# Mutations in an antibody Fv designed against Bacillus subtilis YhaI

A phenylalanine on a helix of YhaI, an uncharacterized protein from Bacillus subtilis, marks the site where two heavy-chain loops of the starting antibody Fv meet.

Target sequence: MDSMDHRIERLEYYIQLLVKTVDMDRYPFYALLIDKGLSKEEGEAVMRICDELSEELATQKAQGFVTFDKLLALFAGQLNEKLDVHETIFALYEQGLYQELMEVFIDIMKHFD

Starting Fv: VH: QVQLVQSGAEVKKPGASVKVSCKASGYTFTDSIMHWVRQAPGQGLEWIGYIIIKPDFPYYNQKFKNRVTMTRDTSTSTAYMELSRLRSEDTAVYYCARHAGPSFFGGRGFDIWGQGTTLTVSS VL: DIQMTQSPSSLSASVGDRVTITCKASQSIIMMFKNRLNWYQQKPGKAPKLLIYAASKLESGVPSRFSGSGSGTDFTLTISPVQAEDFATYYCQQSKTSPPTFGAGTKLELK

Backbone model:
């Protein structure tokens, strides 16, 4: 019977081997979740925020809106405290997740520098 | 082949502006980040800022933020750096340099550099 | 900002020697499981050339006599054996955070 400690050590070793073989630079959002220690539930919550805001963006564009500052504020206010807003936006964008939403956010961020 | 070709040397008076160009070839310009670095005579390397080519996002070293503007033209694959209110301390060689690798996270160094543009600021 | 302290500031060597240059970061520069430490070579009047990234990975086209090691805050560039074309200035750079910062450089001179 494997002890819990031995099973954890083996899994940690397997993860170290996989990290050496995977190009983590291609998956910056996943790498960010791992680096910051987010759980499955926490990572899924980030994705749900993006799903909801992407739907709202599409609705507002269809209604003729051309500015979306409130959507970025909602994203920042709901984002997990372990994550930095700028890092998360660029990580999602680079990984090709929520591209339209992230492009809007990046454009807004130019005006706050 | 991948290369960055910069505009020629500039001589300016204090208070003027300079705009340096950096033309990229041999790779997909829009998938990249361009850095600008300067080197004063006999000195080390000083980072000025970068521009993410798509989605056109510049980010500046705080030391320069009120005097520098970075832009690009995707139709000509050219990045630009403009430095205003020049002082004699701005005399340096200015380099453009490409961010290595597919991720603008990840910081894999600068794998391709332009040849440098010498700026002399003197009365 | 992360400070990079490079030593020595200069050294002399003969062709065939083994040379070691060190670089120390003011805090850990590990991000996403990689040491975000790069090494560049610069000859007078020329642009810097990337030699090593991720502390130990050789850039394409760089001779295997160059090697990098270290982790966290302490890093080393080794040249063995030194060749005539290796006399130049070497810079380390962290690329974990903006602004990316460089060491002050190490000038390698012919003895």
């Amino acid at each position: 019977m494997d002890s819990m400690d031995h099973r954890i050590e083996r899994l940690e070793y397997y993860i170290q081997l996989l990290v050496k073989t995977v190009d983590m630079d291609r998956y910056p959002f996943y790498a960010l979740l791992i680096d910051k220690g987010l759980s499955k539930e926490e990572g899924e919550a980030v994705m749900r925020i993006c799903d909801e805001l992407s739907e709202e963006l599409a609705t507002q564009k269809a209604q003729g809106f051309v500015t979306f500052d409130k959507l970025l504020a909602l994203f920042a206010g709901q984002l997990n405290e372990k994550l930095d807003v700028h890092e998360t936006i660029f990580a999602l964008y680079e990984q090709g997740l929520y591209q339209e939403l992230m492009e809007v956010f990046i454009d807004i961020m130019k005006h706050f520098d | 082949q991948v290369q960055l070709v910069q505009s020629g040397a500039e001589v300016k008076k204090p208070g003027a502006s300079v705009k340096v160009s950096c033309k990229a070839s041999g790779y997909t310009f829009t998938d990249s980040i361009m850095h600008w670095v300067r080197q004063a005579p006999g000195q080390g390397l000083e980072w000025i800022g970068y521009i993410i080519i798509k989605p056109d996002f510049p980010y500046y070293n705080q030391k320069f933020k009120n005097r520098v503007t970075m832009t690009r033209d995707t139709s000509t694959s050219t990045a630009y750096m403009e430095l205003s209110r020049l002082r004699s301390e701005d005399t340096a060689v200015y380099y453009c340099a490409r961010h290595a690798g597919p991720s603008f996270f990840g910081g894999r160094g600068f794998d391709i550099w332009g040849q440098g543009t010498t700026l002399t600021v003197s009365s | 900002d992360i400070q990079m302290t490079q030593s020595p500031s200069s050294l002399s060597a003969s062709v065939g020697d083994r040379v070691t240059i060190t670089c120390k970061a003011s805090q850990s520069i590990i991000m996403m499981f990689k040491n975000r430490l790069n090494w560049y070579q610069q000859k007078p009047g020329k642009a810097p050339k990337l030699l090593i990234y991720a502390a130990s990975k050789l850039e394409s086209g760089v001779p295997s006599r160059f090697s990098g090691s270290g982790s966290g805050t302490d890093f080393t560039l080794t040249i063995s054996p030194v060749q005539a074309e290796d006399f130049a200035t070497y810079y380390c750079q962290q690329s974990k955070t903006s602004p990316p910062t460089f060491g002050a450089g190490t000038k390698l001179e012919l003895k």

All structures and binding effects described here are predicted by computation, and none is measured. Numbering is sequential along each chain and follows no antibody scheme. Antibody residues are labelled heavy or light, and all others belong to YhaI.

The phenylalanine, Phe90, initially touches heavy Ile52 and Phe57 in CDR-H2 and heavy Phe104 and Phe105 in CDR-H3. CDR-L1 covers Val19, Met24, Ala31 and Ile34 and forms salt bridges with Asp25. Each round mutates the parent, the best design so far, and is compared with it.

## Round 1: light Met31→Phe/Thr97→Ala

Light Met31→Phe/Thr97→Ala leaves predicted affinity about the same. In CDR-L1, the new ring lies against Ala31 and Asp35, whereas methionine has no lasting contact. Light position 97, in CDR-L3, stays unengaged. The pose shifts, and a salt bridge from heavy Lys65 to Asp113 replaces that from heavy Asp56 to Lys110, so gains and losses may cancel. The parent is kept.

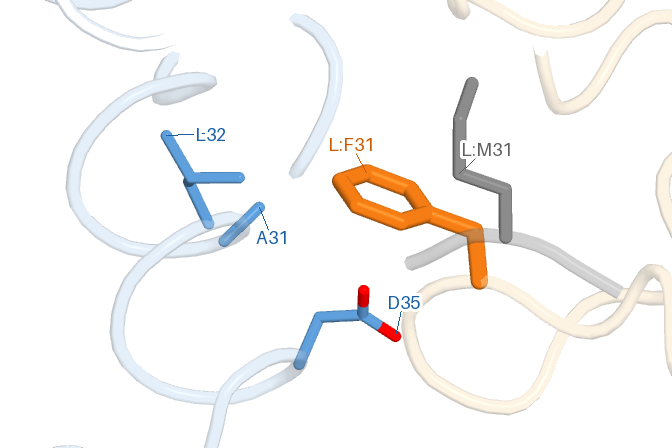
Light Met31→Phe is shown with the old side chain gray, the new one orange, and target Ala31, Leu32 and Asp35 blue. Here and below, any dashes link polar atoms that lie close in one sampled model; a bond that most other predictions lack is treated as absent in the text.

## Round 2: heavy Phe57→Arg/Phe105→Asn/Arg108→Tyr

Heavy Phe57→Arg/Phe105→Asn/Arg108→Tyr is predicted to impair binding severely and is discarded. In the parent, heavy Phe57 rests on Phe90, Ile106, Met109 and Lys110, and heavy Phe105 on Pro28, Glu87, Phe90 and Ala91. Heavy Arg108 has no stable partner. The variant cannot be placed reliably, but polar side chains probably suit these largely nonpolar surfaces poorly.

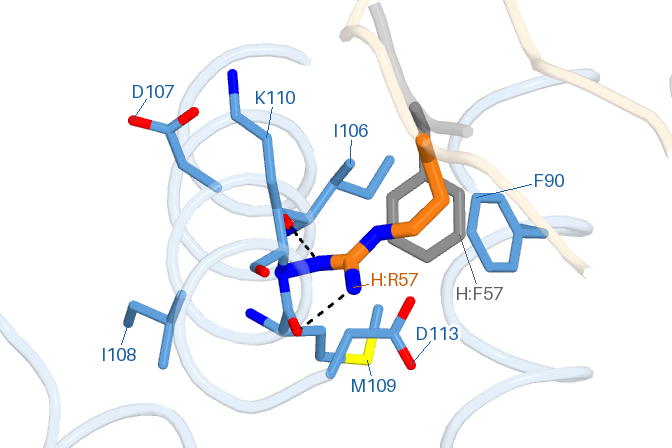
Heavy Phe57→Arg is shown with target Phe90, Ile106, Met109 and Lys110.

## Round 3: heavy Ile52→Val/light Met32→Ala

With heavy Ile52→Val/light Met32→Ala, the Fv is predicted to bind about as well as the parent, which stays. The shorter valine only grazes Phe90, while alanine still reaches Ala31. Heavy Asp56 loses its bonds to Lys110, but heavy Phe57 and Tyr59 pick up His86, perhaps in compensation.

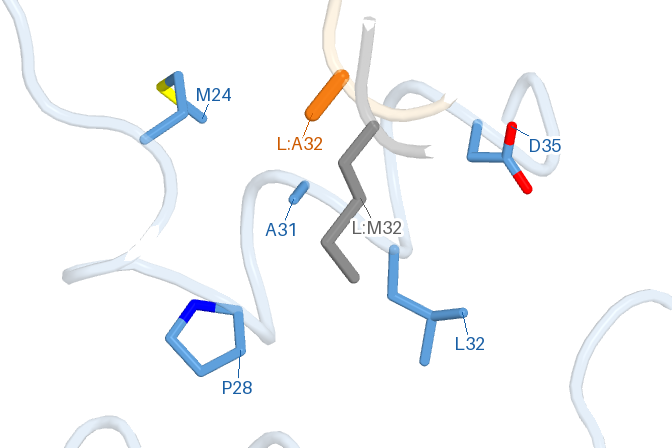
Light Met32→Ala is shown with target Met24, Pro28 and Ala31.

## Round 4: heavy Pro55→Phe/light Met31→Phe

Heavy Pro55→Phe/light Met31→Phe is predicted to improve binding slightly, giving a new parent. Heavy Phe55 touches Tyr93 and Ile106, as proline does, and light Phe31 again adds Ala31 and Asp35. Heavy Lys54 gains a hydrogen bond to Tyr93, while heavy Asp56 loses its backbone bond to Lys110. The larger nonpolar face at heavy position 55 may help, although neither mutation is tested alone.

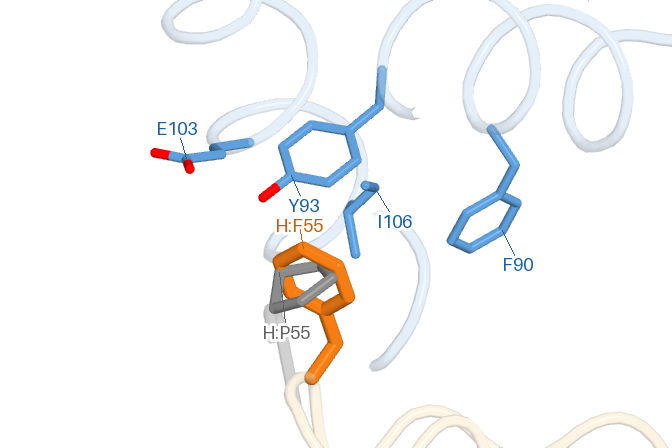
Heavy Pro55→Phe is shown with target Phe90, Tyr93 and Ile106.

## Round 5: light Ile30→Arg/Phe31→Val

Predicted affinity is slightly lower with light Ile30→Arg/Phe31→Val, and the parent stands. Light position 30 only skims Asp35 with either residue. Valine gives up the ring's packing against Ala31 and scarcely reaches Asp35, suggesting that it is too short to cover this helix.

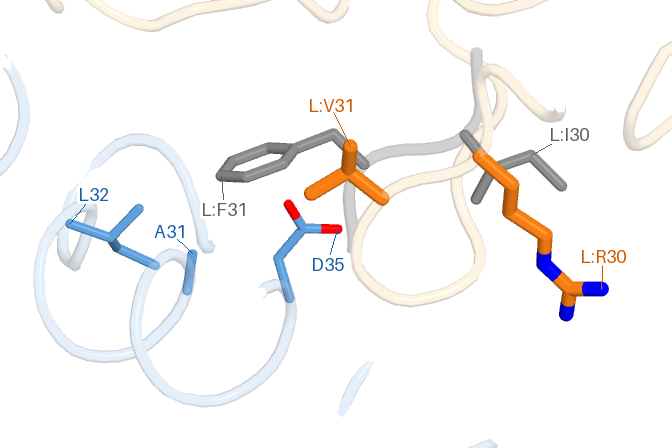
Light Ile30→Arg/Phe31→Val is shown with target Ala31, Leu32 and Asp35.

## Round 6: heavy Phe55→Met/Phe57→Gln/light Phe31→Trp

The variant heavy Phe55→Met/Phe57→Gln/light Phe31→Trp is predicted to bind far worse and is dropped. It replaces rings that meet Tyr93, Phe90 and Ala31, respectively, and no dependable pose emerges. As in round 2, a polar residue takes the place of heavy Phe57, a plausible but unproven cause.

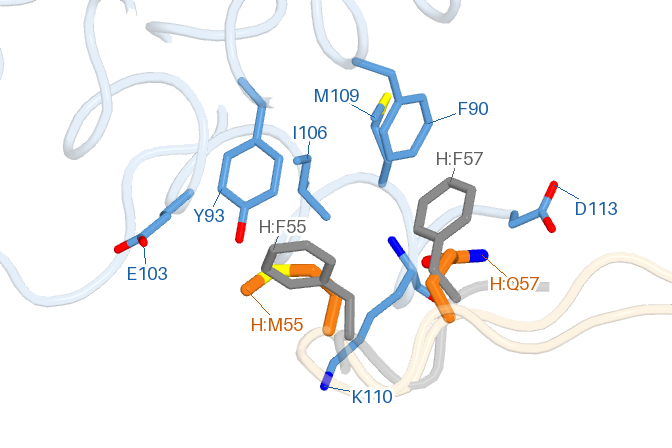
Heavy Phe55→Met/Phe57→Gln is shown with target Phe90, Tyr93, Ile106 and Met109.

## Round 7: heavy Phe55→Glu/Phe105→Ile

Heavy Phe55→Glu/Phe105→Ile gives much lower predicted affinity, so the parent remains. The new contacts are too uncertain to describe. Glutamate would bring a charge against Tyr93 and Ile106, and branched isoleucine may not fill the space the flat ring occupies between Pro28 and Phe90.

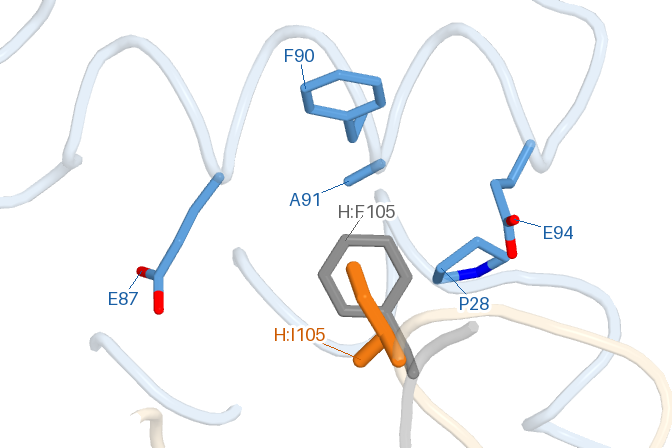
Heavy Phe105→Ile is shown with target Pro28, Glu87, Phe90 and Ala91.

## Round 8: heavy Asp56→Tyr/light Phe31→His/Met32→Val

Heavy Asp56→Tyr/light Phe31→His/Met32→Val is predicted to impair binding and is not retained. Histidine hydrogen-bonds to Glu87 instead of covering Ala31 and Asp35. Valine keeps Ala31 but loses methionine's contacts with Met24 and Ile34. Heavy position 56 merely brushes Lys110 either way. The new hydrogen bond apparently does not make up for the lost packing.

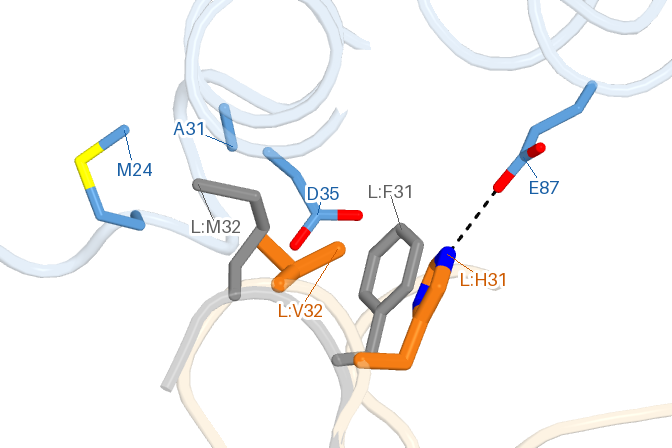
Light Phe31→His/Met32→Val is shown near target Met24, Ala31, Asp35 and Glu87, with the parent laid onto the new pose.

## Round 9: heavy Phe104→Leu/light Lys34→Arg/Ser98→Lys

Predicted affinity is higher with heavy Phe104→Leu/light Lys34→Arg/Ser98→Lys, and all three mutations carry forward. Leucine keeps the backbone hydrogen bond to Glu94 and packs against Phe90, whereas the parent's ring leans on Glu94. Arginine loses lysine's salt bridge to Asp25, and neither new light-chain residue holds a steady contact. Elsewhere, light Lys96 forms a salt bridge with Asp35 and light Phe31 reaches Leu32, so the benefit may be partly indirect.

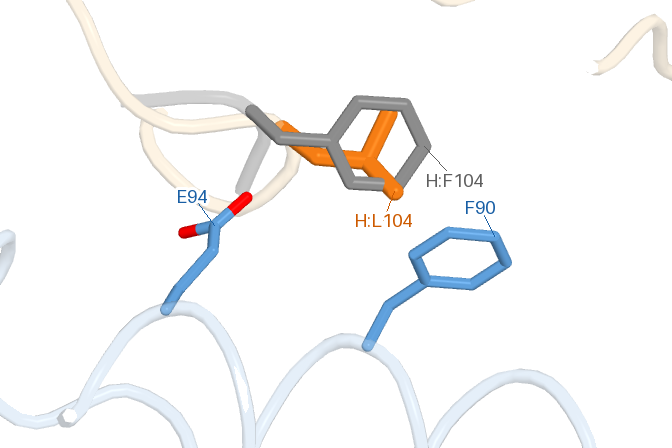
Heavy Phe104→Leu is shown with target Phe90 and Glu94.

## Round 10: heavy Phe105→Tyr/light Phe31→Tyr/Met32→Tyr

Heavy Phe105→Tyr/light Phe31→Tyr/Met32→Tyr is predicted to impair binding greatly and is set aside. The light-chain tyrosines largely preserve the old contacts, but heavy Tyr105 retains only Glu87, losing Pro28, Phe90, Ala91 and Glu94. That pocket may have no room or partner for a hydroxyl. Heavy Leu104 also leaves Phe90, and the light Lys96 salt bridge breaks.

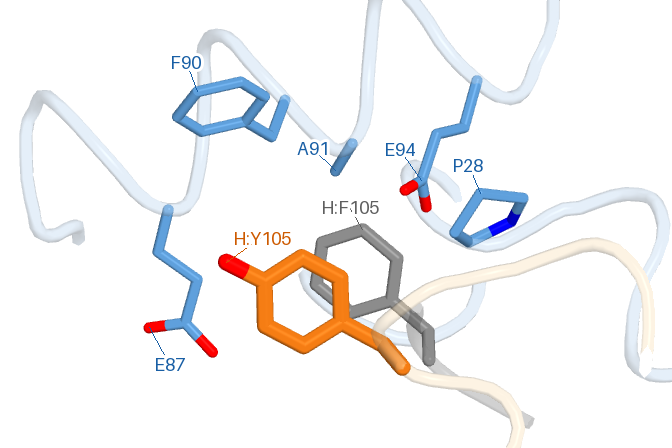
Heavy Phe105→Tyr is shown with target Pro28, Glu87, Phe90 and Ala91.

## Round 11: heavy Phe57→Tyr/light Ile30→Ser/Lys96→Gly

With heavy Phe57→Tyr/light Ile30→Ser/Lys96→Gly, the Fv is predicted to bind far worse, and the parent is kept. Tyrosine preserves the ring's packing and hydrogen-bonds to His86, while serine loses only a marginal contact with Asp35. Glycine removes the salt bridge to Asp35 and may loosen CDR-L3. The pose shifts, separating heavy Leu104 from Phe90 and heavy Phe105 from Pro28.

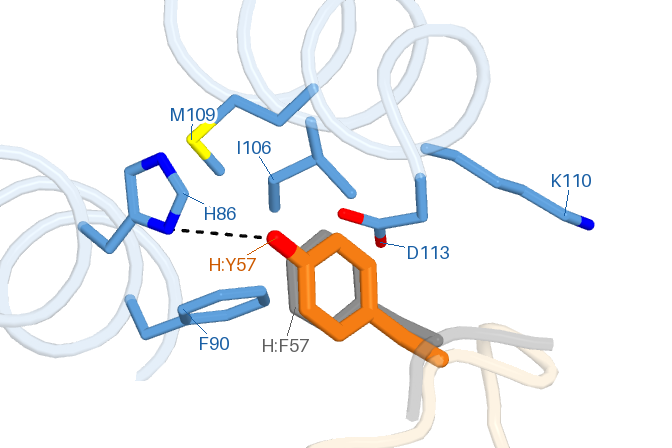
Heavy Phe57→Tyr is shown with target His86, Phe90, Met109 and Lys110.

## Round 12: heavy Phe57→Tyr/Gly106→Ser/light Phe33→Tyr

Heavy Phe57→Tyr/Gly106→Ser/light Phe33→Tyr has little effect on predicted affinity and is not adopted. Heavy Tyr57 keeps Phe90, Met109 and Lys110 and hydrogen-bonds to Asp113. Heavy position 106 still just grazes Asp25, and light Tyr33 holds Val19 while trading Ile15 for Gln16. Tyrosine thus appears tolerable at heavy position 57, which points to the light-chain mutations in round 11.

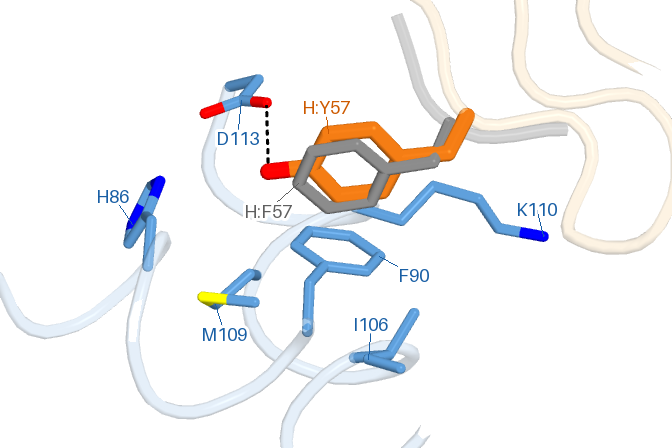
Heavy Phe57→Tyr is shown with target Phe90, Met109, Lys110 and Asp113.

## Round 13: heavy Gly106→Ser/light Met32→Ala/Pro100→Ser

Heavy Gly106→Ser/light Met32→Ala/Pro100→Ser is predicted to improve binding, and this variant becomes the parent. Alanine keeps Ala31 and Ile34 but releases Met24, and neither serine adds a contact. Nearby, light Phe33 gains Ile34 and light Arg34 hydrogen-bonds to the Val22 backbone. The smaller side chain may let CDR-L1 settle differently, although the same mutation brings no net gain in the context of round 3.

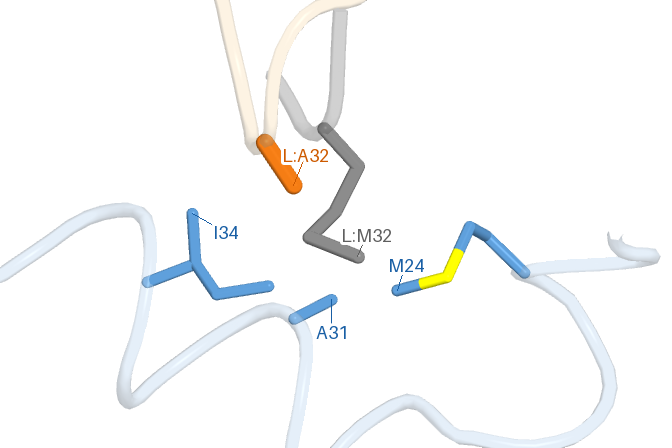
Light Met32→Ala is shown with target Met24, Ala31 and Ile34.

## Round 14: heavy Phe55→Met/light Phe33→Val/Arg34→Leu

For heavy Phe55→Met/light Phe33→Val/Arg34→Leu, predicted affinity is lower, and the parent stays. Methionine reproduces the ring's packing against Phe90, Tyr93 and Ile106, so the cost more likely lies in CDR-L1. There, valine loses Ile15 and Ile34, and leucine cannot make arginine's hydrogen bonds to the backbone of Val19 and Val22. The bonds from heavy Lys54 to Tyr93 and light Lys96 to Asp35 also disappear.

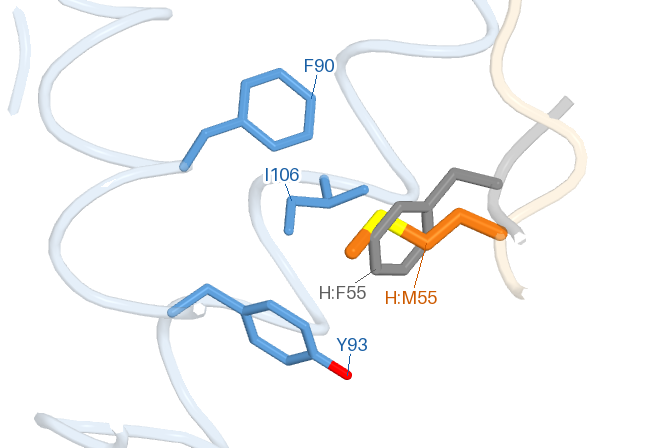
Heavy Phe55→Met is shown with target Phe90, Tyr93 and Ile106.

## Round 15: heavy Ile52→Tyr/Phe55→Pro/light Ala32→Leu

The variant heavy Ile52→Tyr/Phe55→Pro/light Ala32→Leu is predicted to bind worse and is discarded. Tyrosine keeps Phe90 and adds a hydrogen bond to Glu94, but proline loses Phe90 and Ile106. Leucine leaves Ile34 for Leu32 and Asp35, possibly crowding light Phe31, which comes away from Ala31 and Asp35.

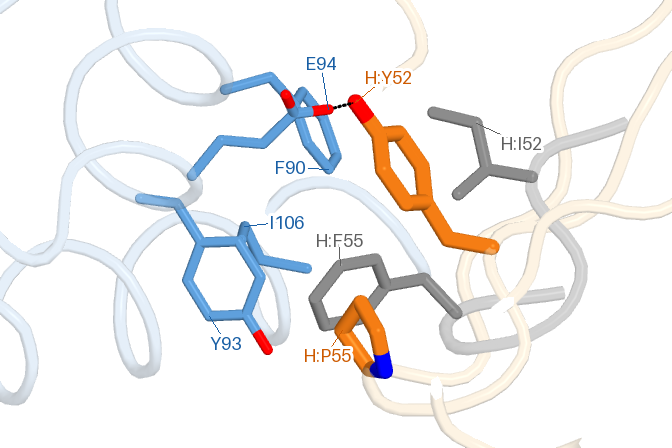
Heavy Ile52→Tyr/Phe55→Pro is shown with target Phe90, Tyr93, Glu94 and Ile106.

## The final design and what YhaI favors

The best design is the round 13 variant, which is predicted to bind far better than the starting Fv and has a confidently modelled interface. It carries heavy Pro55→Phe/Phe104→Leu/Gly106→Ser and light Met31→Phe/Met32→Ala/Lys34→Arg/Ser98→Lys/Pro100→Ser.

Final Fv: VH: QVQLVQSGAEVKKPGASVKVSCKASGYTFTDSIMHWVRQAPGQGLEWIGYIIIKFDFPYYNQKFKNRVTMTRDTSTSTAYMELSRLRSEDTAVYYCARHAGPSLFSGRGFDIWGQGTTLTVSS VL: DIQMTQSPSSLSASVGDRVTITCKASQSIIFAFRNRLNWYQQKPGKAPKLLIYAASKLESGVPSRFSGSGSGTDFTLTISPVQAEDFATYYCQQSKTKPSTFGAGTKLELK

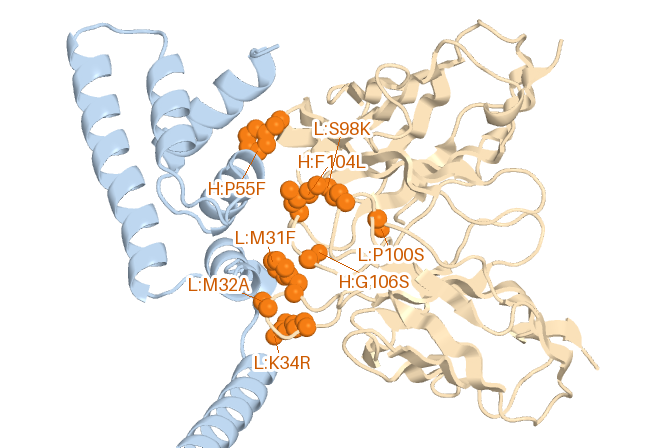
The final complex is shown with YhaI pale blue, the Fv pale orange and the side chains that differ from the start as orange spheres.

Because mutations are always combined, preferences at single positions are inferences. The predictions favor a nonpolar cluster around Phe90, made of heavy Ile52, Phe55, Phe57, Leu104 and Phe105. In this chain, position 105 appears to need phenylalanine, position 57 an aromatic ring and position 55 a large hydrophobic side chain. Hydrogen bonds from heavy Lys54 to Tyr93, and from heavy Ser103 and the heavy Leu104 backbone to Glu94, border the cluster.

On the light chain, the predictions favor phenylalanines at positions 31 and 33 around a small residue at 32, together covering target Ile15, Val19, Ala31, Leu32 and Ile34. Light Arg34 supplies hydrogen bonds to the target backbone, and light Lys96 pairs with Asp35. The predictions disfavor combinations that put arginine or glutamine at heavy position 57, replace heavy Phe105, shrink the CDR-L1 rings to valine or remove light Lys96.